# Fitting a nanobody to a charged helical surface

A protein surface rich in charged side chains poses a chemical problem. Water already solvates those groups well, so a binder that covers them must offer salt bridges or hydrogen bonds in return, while also fitting against the nonpolar atoms between them. The target here, an HTH cro/C1-type domain-containing protein from a Thermoprotei archaeon, presents such a surface: a largely helical site where acidic and basic residues surround a few hydrophobic ones. The binder is a nanobody of 114 residues. Every structure and outcome below is a computed prediction, with no laboratory measurement behind it.

Target sequence: MVRTRCELATKYVIPAVRALVASILVSKYGLTQVEAAKKMGTTQAAISYYLNSKRGFKAITILKKNREILKDIEDFTEAIYRENLSEEELAGALCRICRKIRDISEFKIY

Starting nanobody: DVQLQESGGGLVQAGGSLRLSCAASGSIDSFYKMGWWRQAPGKEREFVARIIGSFVPKLADSVKGRFTISIDSAENTLALQMNRLKPEDTAVYYCFAEDKRDYWGQGTQVTVSS

This is the structural model for those sequences.
């Protein structure tokens, strides 16, 4: 099976973004981890597993170090909490954020 | 204090295009939400488009497929590309921005002749 670099980068980046968004929903906006995971289209168990893995810790650390990316993720998280975003809006925003992240040199090893 | 200034309005024939710009006196990247509202004579101000950050756009149903909203960080402007304009798009177009407070521009007139 042949996969493009774009498909592979998206596969590894999207879980990191979901986990970070879920973390902010819990820590800043007071959601339970179950509620936050549901808003991101995943499970609490999946988020917890990712955050406790070496890969998850590394990816989250990289995202938090990039001020522009972190601000984008924080704004996206605030939009999820404050706005009634449609499924189309959520998916489109996630895709656009992930495209920005794929160009970060630290993520190019994925 | 933040000031917003619209430009790019004018008179255009139906089917034509205009590009509106909104310049901000402070960094445009500091806003949570920016957008465009319009007001036709005798009508209430209505939503046209907004963007959250640079990556969560939303357009009113009446303009979907014709208008595009974007942020140009290098130029420090919010843009509204308006294509296939119709006479019912005639209005004063206002730039809007939000961080902790709401900010409005003075408006720019768009007139679409048939």
């Amino acid at each position: 099976m042949v996969r493009t670099r774009c498909e592979l980068a998206t596969k590894y980046v999207i879980p990191a973004v979901r986990a970070l968004v879920a973390s902010i929903l819990v820590s800043k906006y007071g959601l339970t981890q179950v509620e936050a995971a549901k808003k991101m289209g995943t499970t609490q168990a999946a988020i917890s597993y990712y955050l406790n893995s070496k890969r998850g810790f590394k990816a989250i650390t990289i995202l938090k170090k990039n001020r522009e990316i972190l601000k984008d993720i924080e704004d996206f998280t605030e939009a999820i909490y404050r706005e009634n975003l449609s499924e189309e809006e959520l998916a489109g925003a996630l895709c656009r954020i992930c495209r920005k992240i794929r160009d970060i040199s630290e993520f190019k090893i994925y | 204090d933040v000031q917003l200034q619209e430009s790019g309005g004018g008179l255009v024939q139906a089917g034509g295009s205009l590009r509106l710009s909104c310049a901000a006196s402070g960094s445009i990247d500091s806003f949570y939400k920016m957008g465009w509202w319009r007001q036709a004579p005798g009508k209430e101000r209505e939503f046209v488009a907004r963007i959250i950050g640079s990556f969560v756009p939303k357009l009113a149903d009446s303009v979907k497929g014709r208008f595009t909203i974007s942020i140009d960080s290098a130029e420090n402007t919010l843009a509204l590309q308006m294509n296939r304009l119709k006479p019912e798009d005639t209005a004063v177009y206002y730039c809007f921005a939000e961080d902790k407070r709401d900010y409005w521009g003075q408006g720019t007139q768009v007139t679409v002749s048939s």

Residues are numbered sequentially along each chain, without an antibody numbering scheme. In the starting model, the binder's Y32 and K33 in CDR1 meet target E83, and its CDR2 stretches from target D72 to E89 and R96. In CDR3, binder E98 pairs with target R82. Each step mutates the current lead, the best design so far, and is judged against it.

## Step 1: R50K

R50K replaces a CDR2 arginine that forms a salt bridge with target E89. The model says this mutation weakens the interface. The variant has no reliable bound pose, so its contacts cannot be read. Lysine keeps the charge, which suggests that arginine's longer reach or its forked hydrogen-bonding group matters here. R50 stays.

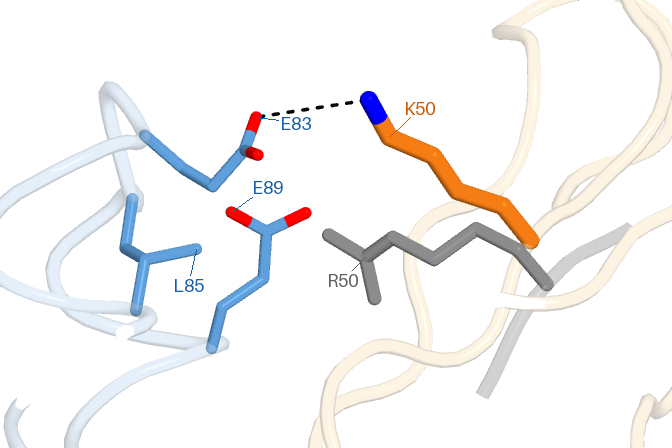
R50K is shown near target E83, L85 and E89, with the old side chain gray, the new one orange and target residues blue, as in all the close-ups. Throughout, dashed lines are the polar contacts of just the one model drawn; only those that persist from model to model count as bonds in the text.

## Step 2: Y32V and S54G

Binder Y32 lies against target E78, A79 and R82 and hydrogen-bonds to E83, while S54 in CDR2 only grazes target K100. With Y32V and S54G together, predicted binding gets worse. The model cannot place the variant with confidence. Losing the tyrosine's ring and hydroxyl is a plausible cause, but glycine may also loosen CDR2, and the effects cannot be separated. Neither mutation is kept.

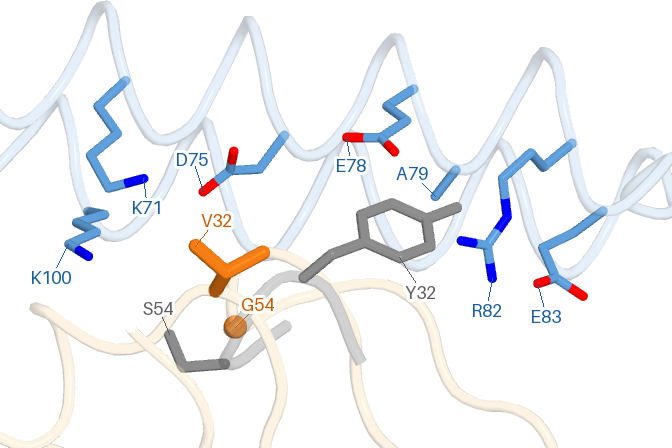
Y32V and S54G are shown with target residues including E78, R82, E83 and K100.

## Step 3: F31D and E98Q

F31D puts an acid in place of a CDR1 ring that brushes target K71, and E98Q neutralizes the binder's salt-bridge partner for target R82. The takeaway for this pair is that modelled binding deteriorates. Again no dependable pose emerges. The missing charge pair could be responsible, as could a new acid close to target E74 and D75. The lead is unchanged.

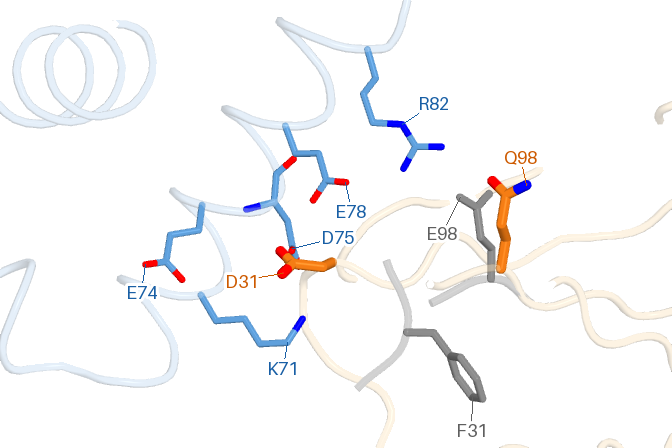
F31D and E98Q, with the variant laid onto the earlier design's pose, appear beside target K71, E74, D75, E78 and R82.

## Step 4: S54W

S54W places a large indole where serine makes only glancing contact with target K100. In the prediction, it seems to help binding. The tryptophan hydrogen-bonds to target D72 and rests against D72, R96 and K100, while binder F55 gains contact with target A93. Arginine and lysine have long hydrocarbon stems, which probably give the ring a surface to cover as its NH serves the acid. This variant becomes the current lead.

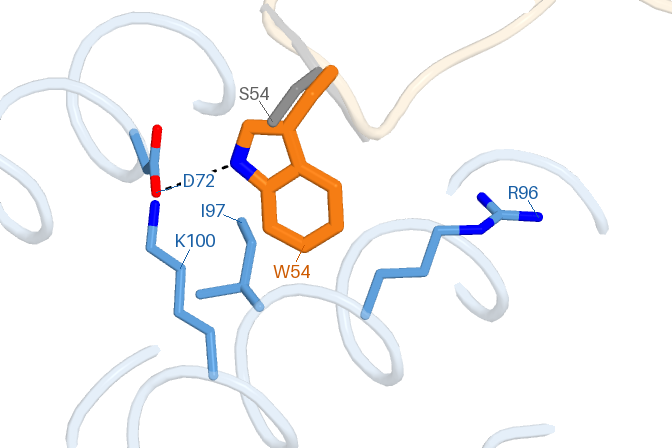
S54W is shown with target D72, R96, I97 and K100.

## Step 5: D29Y and Y32M

In the current lead, binder D29 scarcely reaches target K71. Y32 sits against target E78, A79 and R82 and hydrogen-bonds to the backbone of A79. The combination of D29Y and Y32M is predicted to be strongly affinity-reducing. No trustworthy pose remains. Methionine lacks both the flat ring and the hydroxyl of tyrosine, though the added bulk at position 29 may share the blame. Both mutations are dropped.

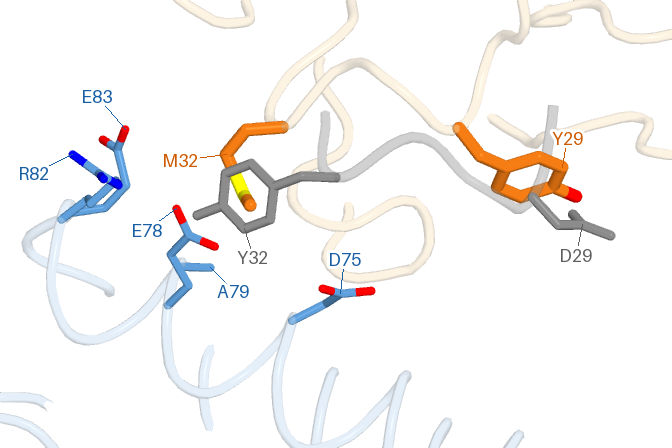
Y32M and D29Y are shown with target D75, E78, A79, R82 and E83.

## Step 6: F55V

F55V shrinks a CDR2 residue that contacts target D72, D75, F76, A93, R96 and I97 and makes a backbone hydrogen bond to R96. In this variant, interaction with the target is expected to be disfavoured. Valine retains only D72 and I97, and neighbouring W54 loses its hydrogen bond to D72 and its packing against R96 and K100. Binder V56 gains target F76, and framework K64 gains a salt bridge to target E88, but these apparently do not offset the loosened hold around R96. The lead keeps F55.

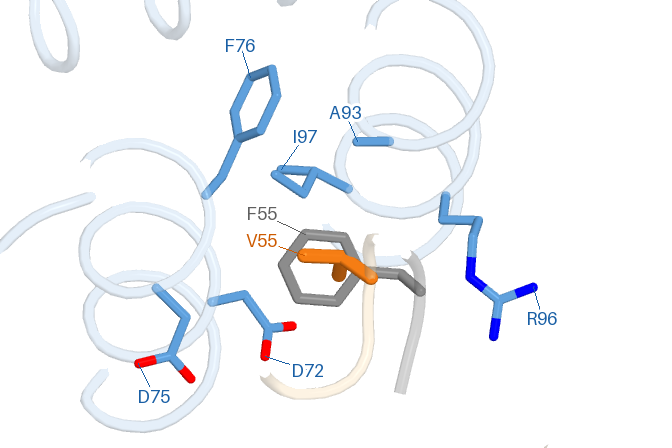
F55V is shown among target D72, D75, F76, A93, R96 and I97.

## Step 7: S30I

S30I puts a branched hydrophobic residue at a CDR1 position with no persistent target contact. The model says it leaves the interface about as strong as before. Isoleucine finds no lasting partner either, so its added surface presumably goes unused. The lead retains serine.

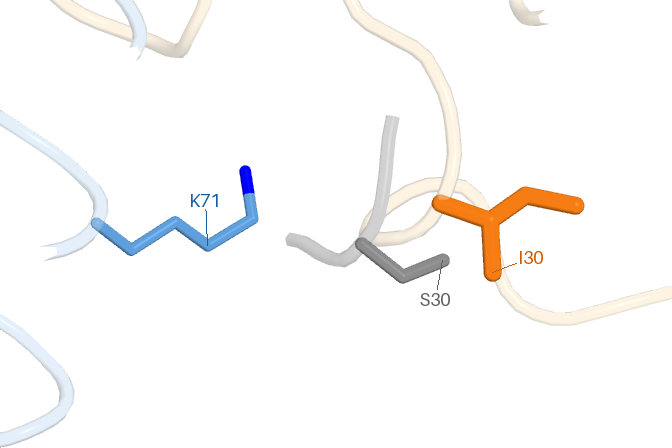
S30I is shown with target K71.

## Step 8: S30G

S30G removes the side chain of the same noncontacting serine. Predicted binding stays roughly where it was. Glycine also makes no regular contact with the target. Tolerance of both a larger and a smaller residue suggests that this side chain contributes little, and the lead is unchanged.

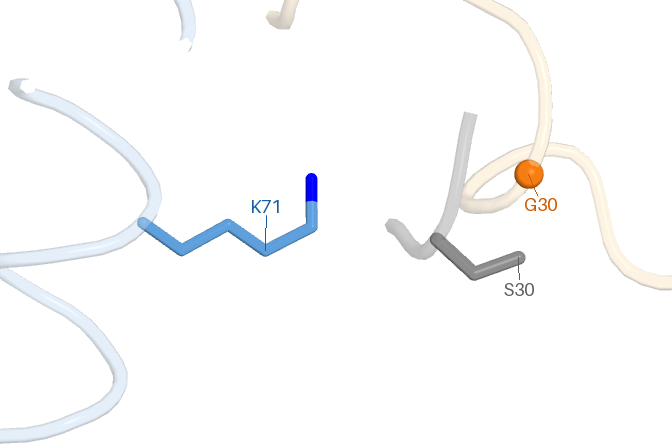
S30G is shown with target K71.

## Step 9: F55V and P57I

F55V again removes the ring lying between target D72, F76 and R96, now together with P57I, which replaces a CDR2 proline in only faint contact with target E89 and R96. The takeaway here is that predicted binding improves.

I57 settles against target R96. V55 contacts target D72, R96 and I97 and keeps the backbone hydrogen bond to R96. Binder V56 gains target F76 and A79, and K64 pairs with target E88, although W54 loses its hydrogen bond and its packing against R96 and K100.

This variant differs from that of step 6 only by P57I, so isoleucine makes the difference when valine occupies position 55. It probably supports the loop against R96, and removing proline may free the backbone to adjust. P57I is not tested alone. Both mutations enter the current lead.

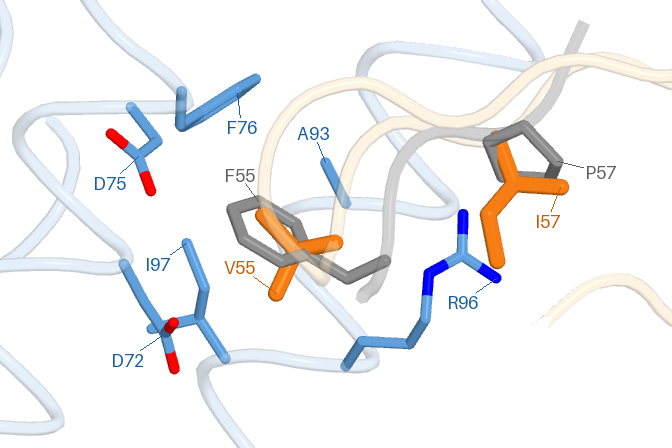
F55V and P57I are shown with target residues including D72, F76, R96 and I97.

## Step 10: Y32H

Y32H substitutes a smaller polar ring for the tyrosine, which now leans on target E78 and R82 and hydrogen-bonds to E83. In the model, this seems to hurt binding severely. The variant has no well-defined pose. Histidine can donate a hydrogen bond, but it may be too short to reach E83 from the same position. Y32 stays.

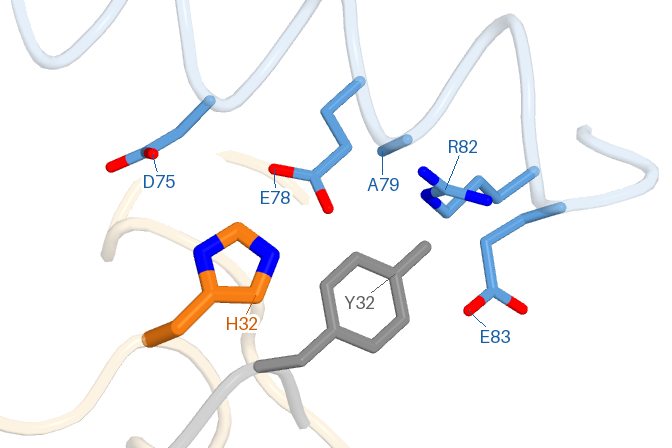
Y32H is shown with target D75, E78, A79, R82 and E83.

## Step 11: W54S

W54S restores the original serine where tryptophan now only skims target D72 and K100. The mutation is predicted to be affinity-enhancing. Serine hydrogen-bonds to both residues, as a hydroxyl can donate to an acid and accept from an amine. The preference at position 54 thus appears to depend on its neighbours: tryptophan packs well alongside F55 and P57, whereas serine suits the loop containing V55 and I57. This variant becomes the current lead.

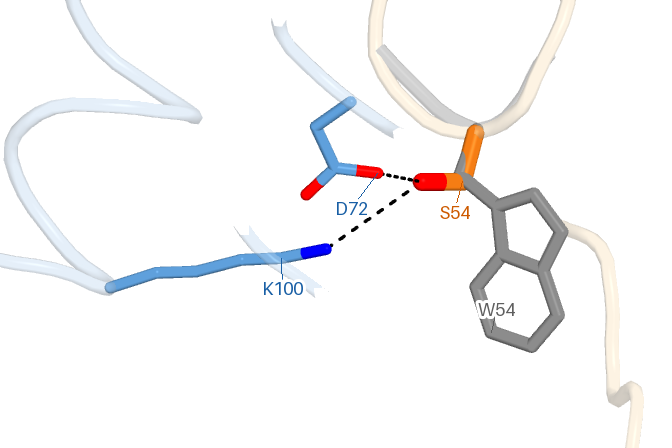
W54S is shown with target D72 and K100.

## Step 12: Y32H

Y32H is now made in the lead carrying S54, where tyrosine contacts target E78, R82 and E83 and hydrogen-bonds to E83. Interaction with the target is expected to be strongly disfavoured. Histidine instead packs against and hydrogen-bonds to target D75. Binder K58 gains target L85, but R50 loses its salt bridge to target E89. The shorter ring seems to find a different acid at the cost of shifting the binder, and the mutation is rejected.

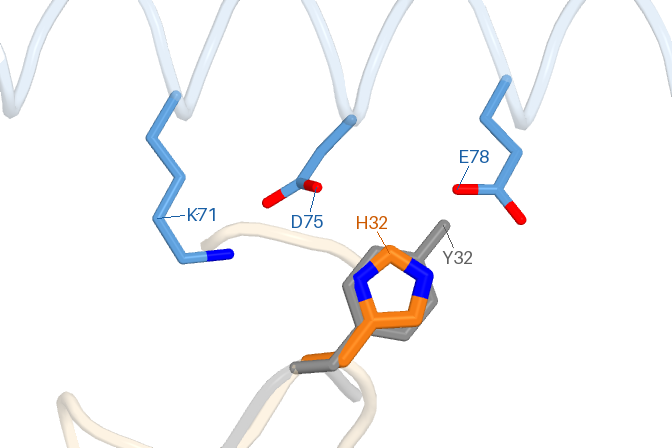
Y32H, with the old binder laid onto the new pose, appears beside target K71, D75 and E78.

## Step 13: Y32L

Y32L offers a purely nonpolar replacement for the tyrosine that spans target E78, R82 and E83. The model says it greatly weakens the interface. Leucine still touches E78 and R82 but has no contact with E83, and binder V56 loses target A79. Hydrophobic packing alone therefore appears insufficient here. The lead keeps tyrosine.

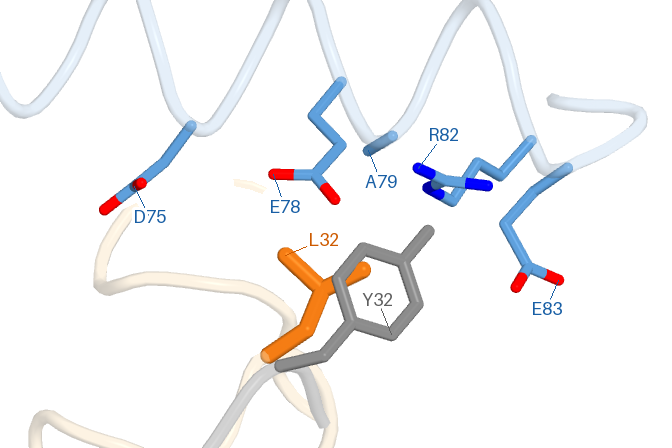
Y32L is shown with target D75, E78, A79, R82 and E83.

## Step 14: Y32V and I52P

Y32V removes the ring and its hydrogen bond to target E83, while I52P replaces a CDR2 isoleucine resting on target A79 and E83. For this pair, computed binding gets much worse. V32 has no stable contact, and P52 keeps only E83. Binder R50 switches from target E89 to E83, S54 gains packing and a hydrogen bond with target D75, and V55 loses its packing against target R96. The interface appears to slip, though neither mutation can be singled out. Both are discarded.

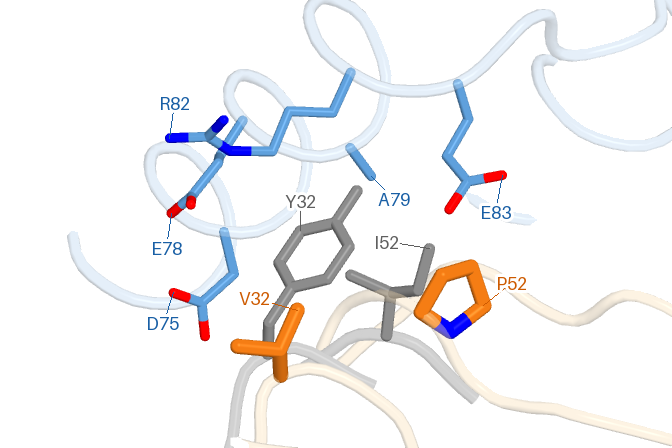
Y32V and I52P are shown with target D75, E78, A79, R82 and E83.

## Step 15: I52T

I52T makes the side chain covering target A79 and E83 smaller and more polar, while preserving its branching. The upshot is that predicted binding deteriorates sharply. Threonine hardly reaches A79. Binder V55 trades packing on target R96 for F76, V56 trades target A79 for E89, and E98 loses its salt bridge to target R82. Isoleucine probably fills the space over the small alanine and thereby positions the surrounding residues. I52 stays.

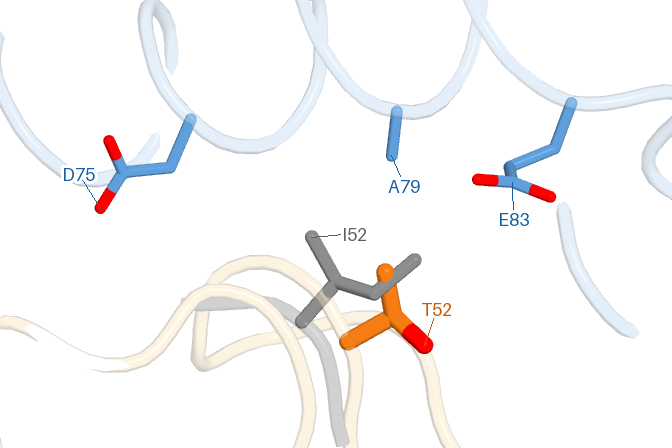
I52T is shown with target D75, A79 and E83.

## Step 16: Y32W

Y32W enlarges the ring that lies along target E78 and R82 and hydrogen-bonds to E83. This mutation seems to hurt modelled binding. Tryptophan packs against target E78, A79 and R82 and preserves the bond to E83, which may explain why the loss is milder than with histidine or leucine. However, binder E98 loses its salt bridge to R82, perhaps because the wider ring disturbs that arginine. The lead is unchanged.

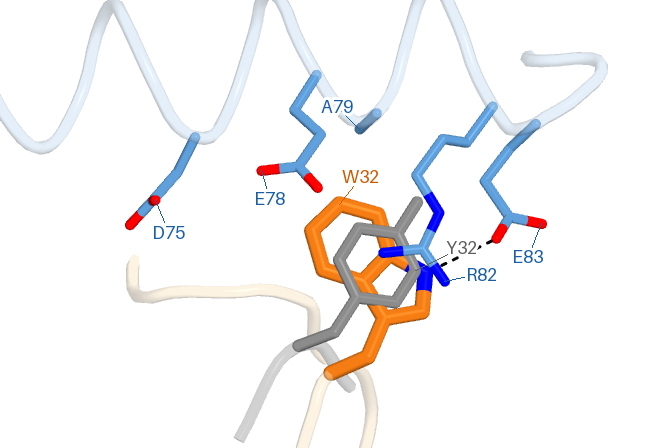
Y32W is shown with target D75, E78, A79, R82 and E83.

## Step 17: Y32I

Y32I places a branched aliphatic residue where tyrosine meets target E78, R82 and E83. It is predicted to be strongly affinity-reducing. Isoleucine makes no sustained target contact, while binder V55 and V56 lose their packing against target R96 and A79, respectively. The side chain probably lacks the reach to anchor CDR1, with effects that spread to CDR2. The mutation is not kept.

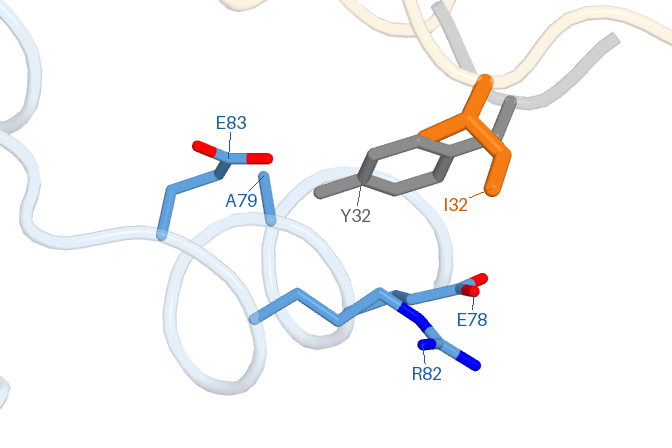
Y32I is shown with target E78, A79, R82 and E83.

## The final design

The best design is the lead from step 11. Because position 54 returns to serine, it differs from the start only by F55V and P57I. Its interface is modelled with confidence, and its predicted binding is far better than that of the starting nanobody.

Final nanobody: DVQLQESGGGLVQAGGSLRLSCAASGSIDSFYKMGWWRQAPGKEREFVARIIGSVVIKLADSVKGRFTISIDSAENTLALQMNRLKPEDTAVYYCFAEDKRDYWGQGTQVTVSS

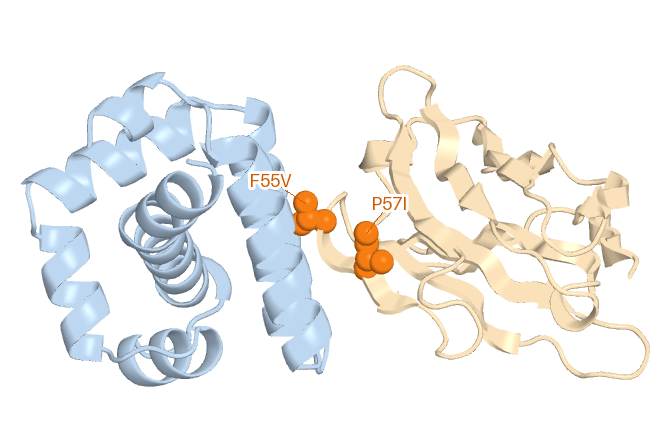
The whole final complex is shown with the target pale blue, the binder pale orange and the side chains that differ from the start as orange spheres.

## What this target wants from a binder

The predictions favor tyrosine at binder position 32, where a long, flat side chain can lie along target E78 and R82 and donate a hydrogen bond to E83. Histidine and aliphatic residues fare poorly, and even tryptophan falls short. At position 52, they favor a hydrophobic residue large enough to cover target A79, with isoleucine preferred over threonine.

Further along CDR2, the favored arrangement is V55, V56 and I57 against target F76, A79, L85, R96 and I97, with a backbone hydrogen bond from V55 to R96. In that setting, a small hydroxyl at position 54 links target D72 and K100. These positions are best chosen together, since shrinking F55 while keeping P57 lowers predicted binding.

Complementary charges complete the modelled interface: binder K33 with target E83, R50 with E89, K64 with E88, and E98 with R82. Only R50 is changed on its own, and there the predictions favor arginine over lysine. Position 30 offers little to gain. The changes to avoid are those that shorten the side chains at 32 and 52, or that add a local contact at the expense of an established salt bridge.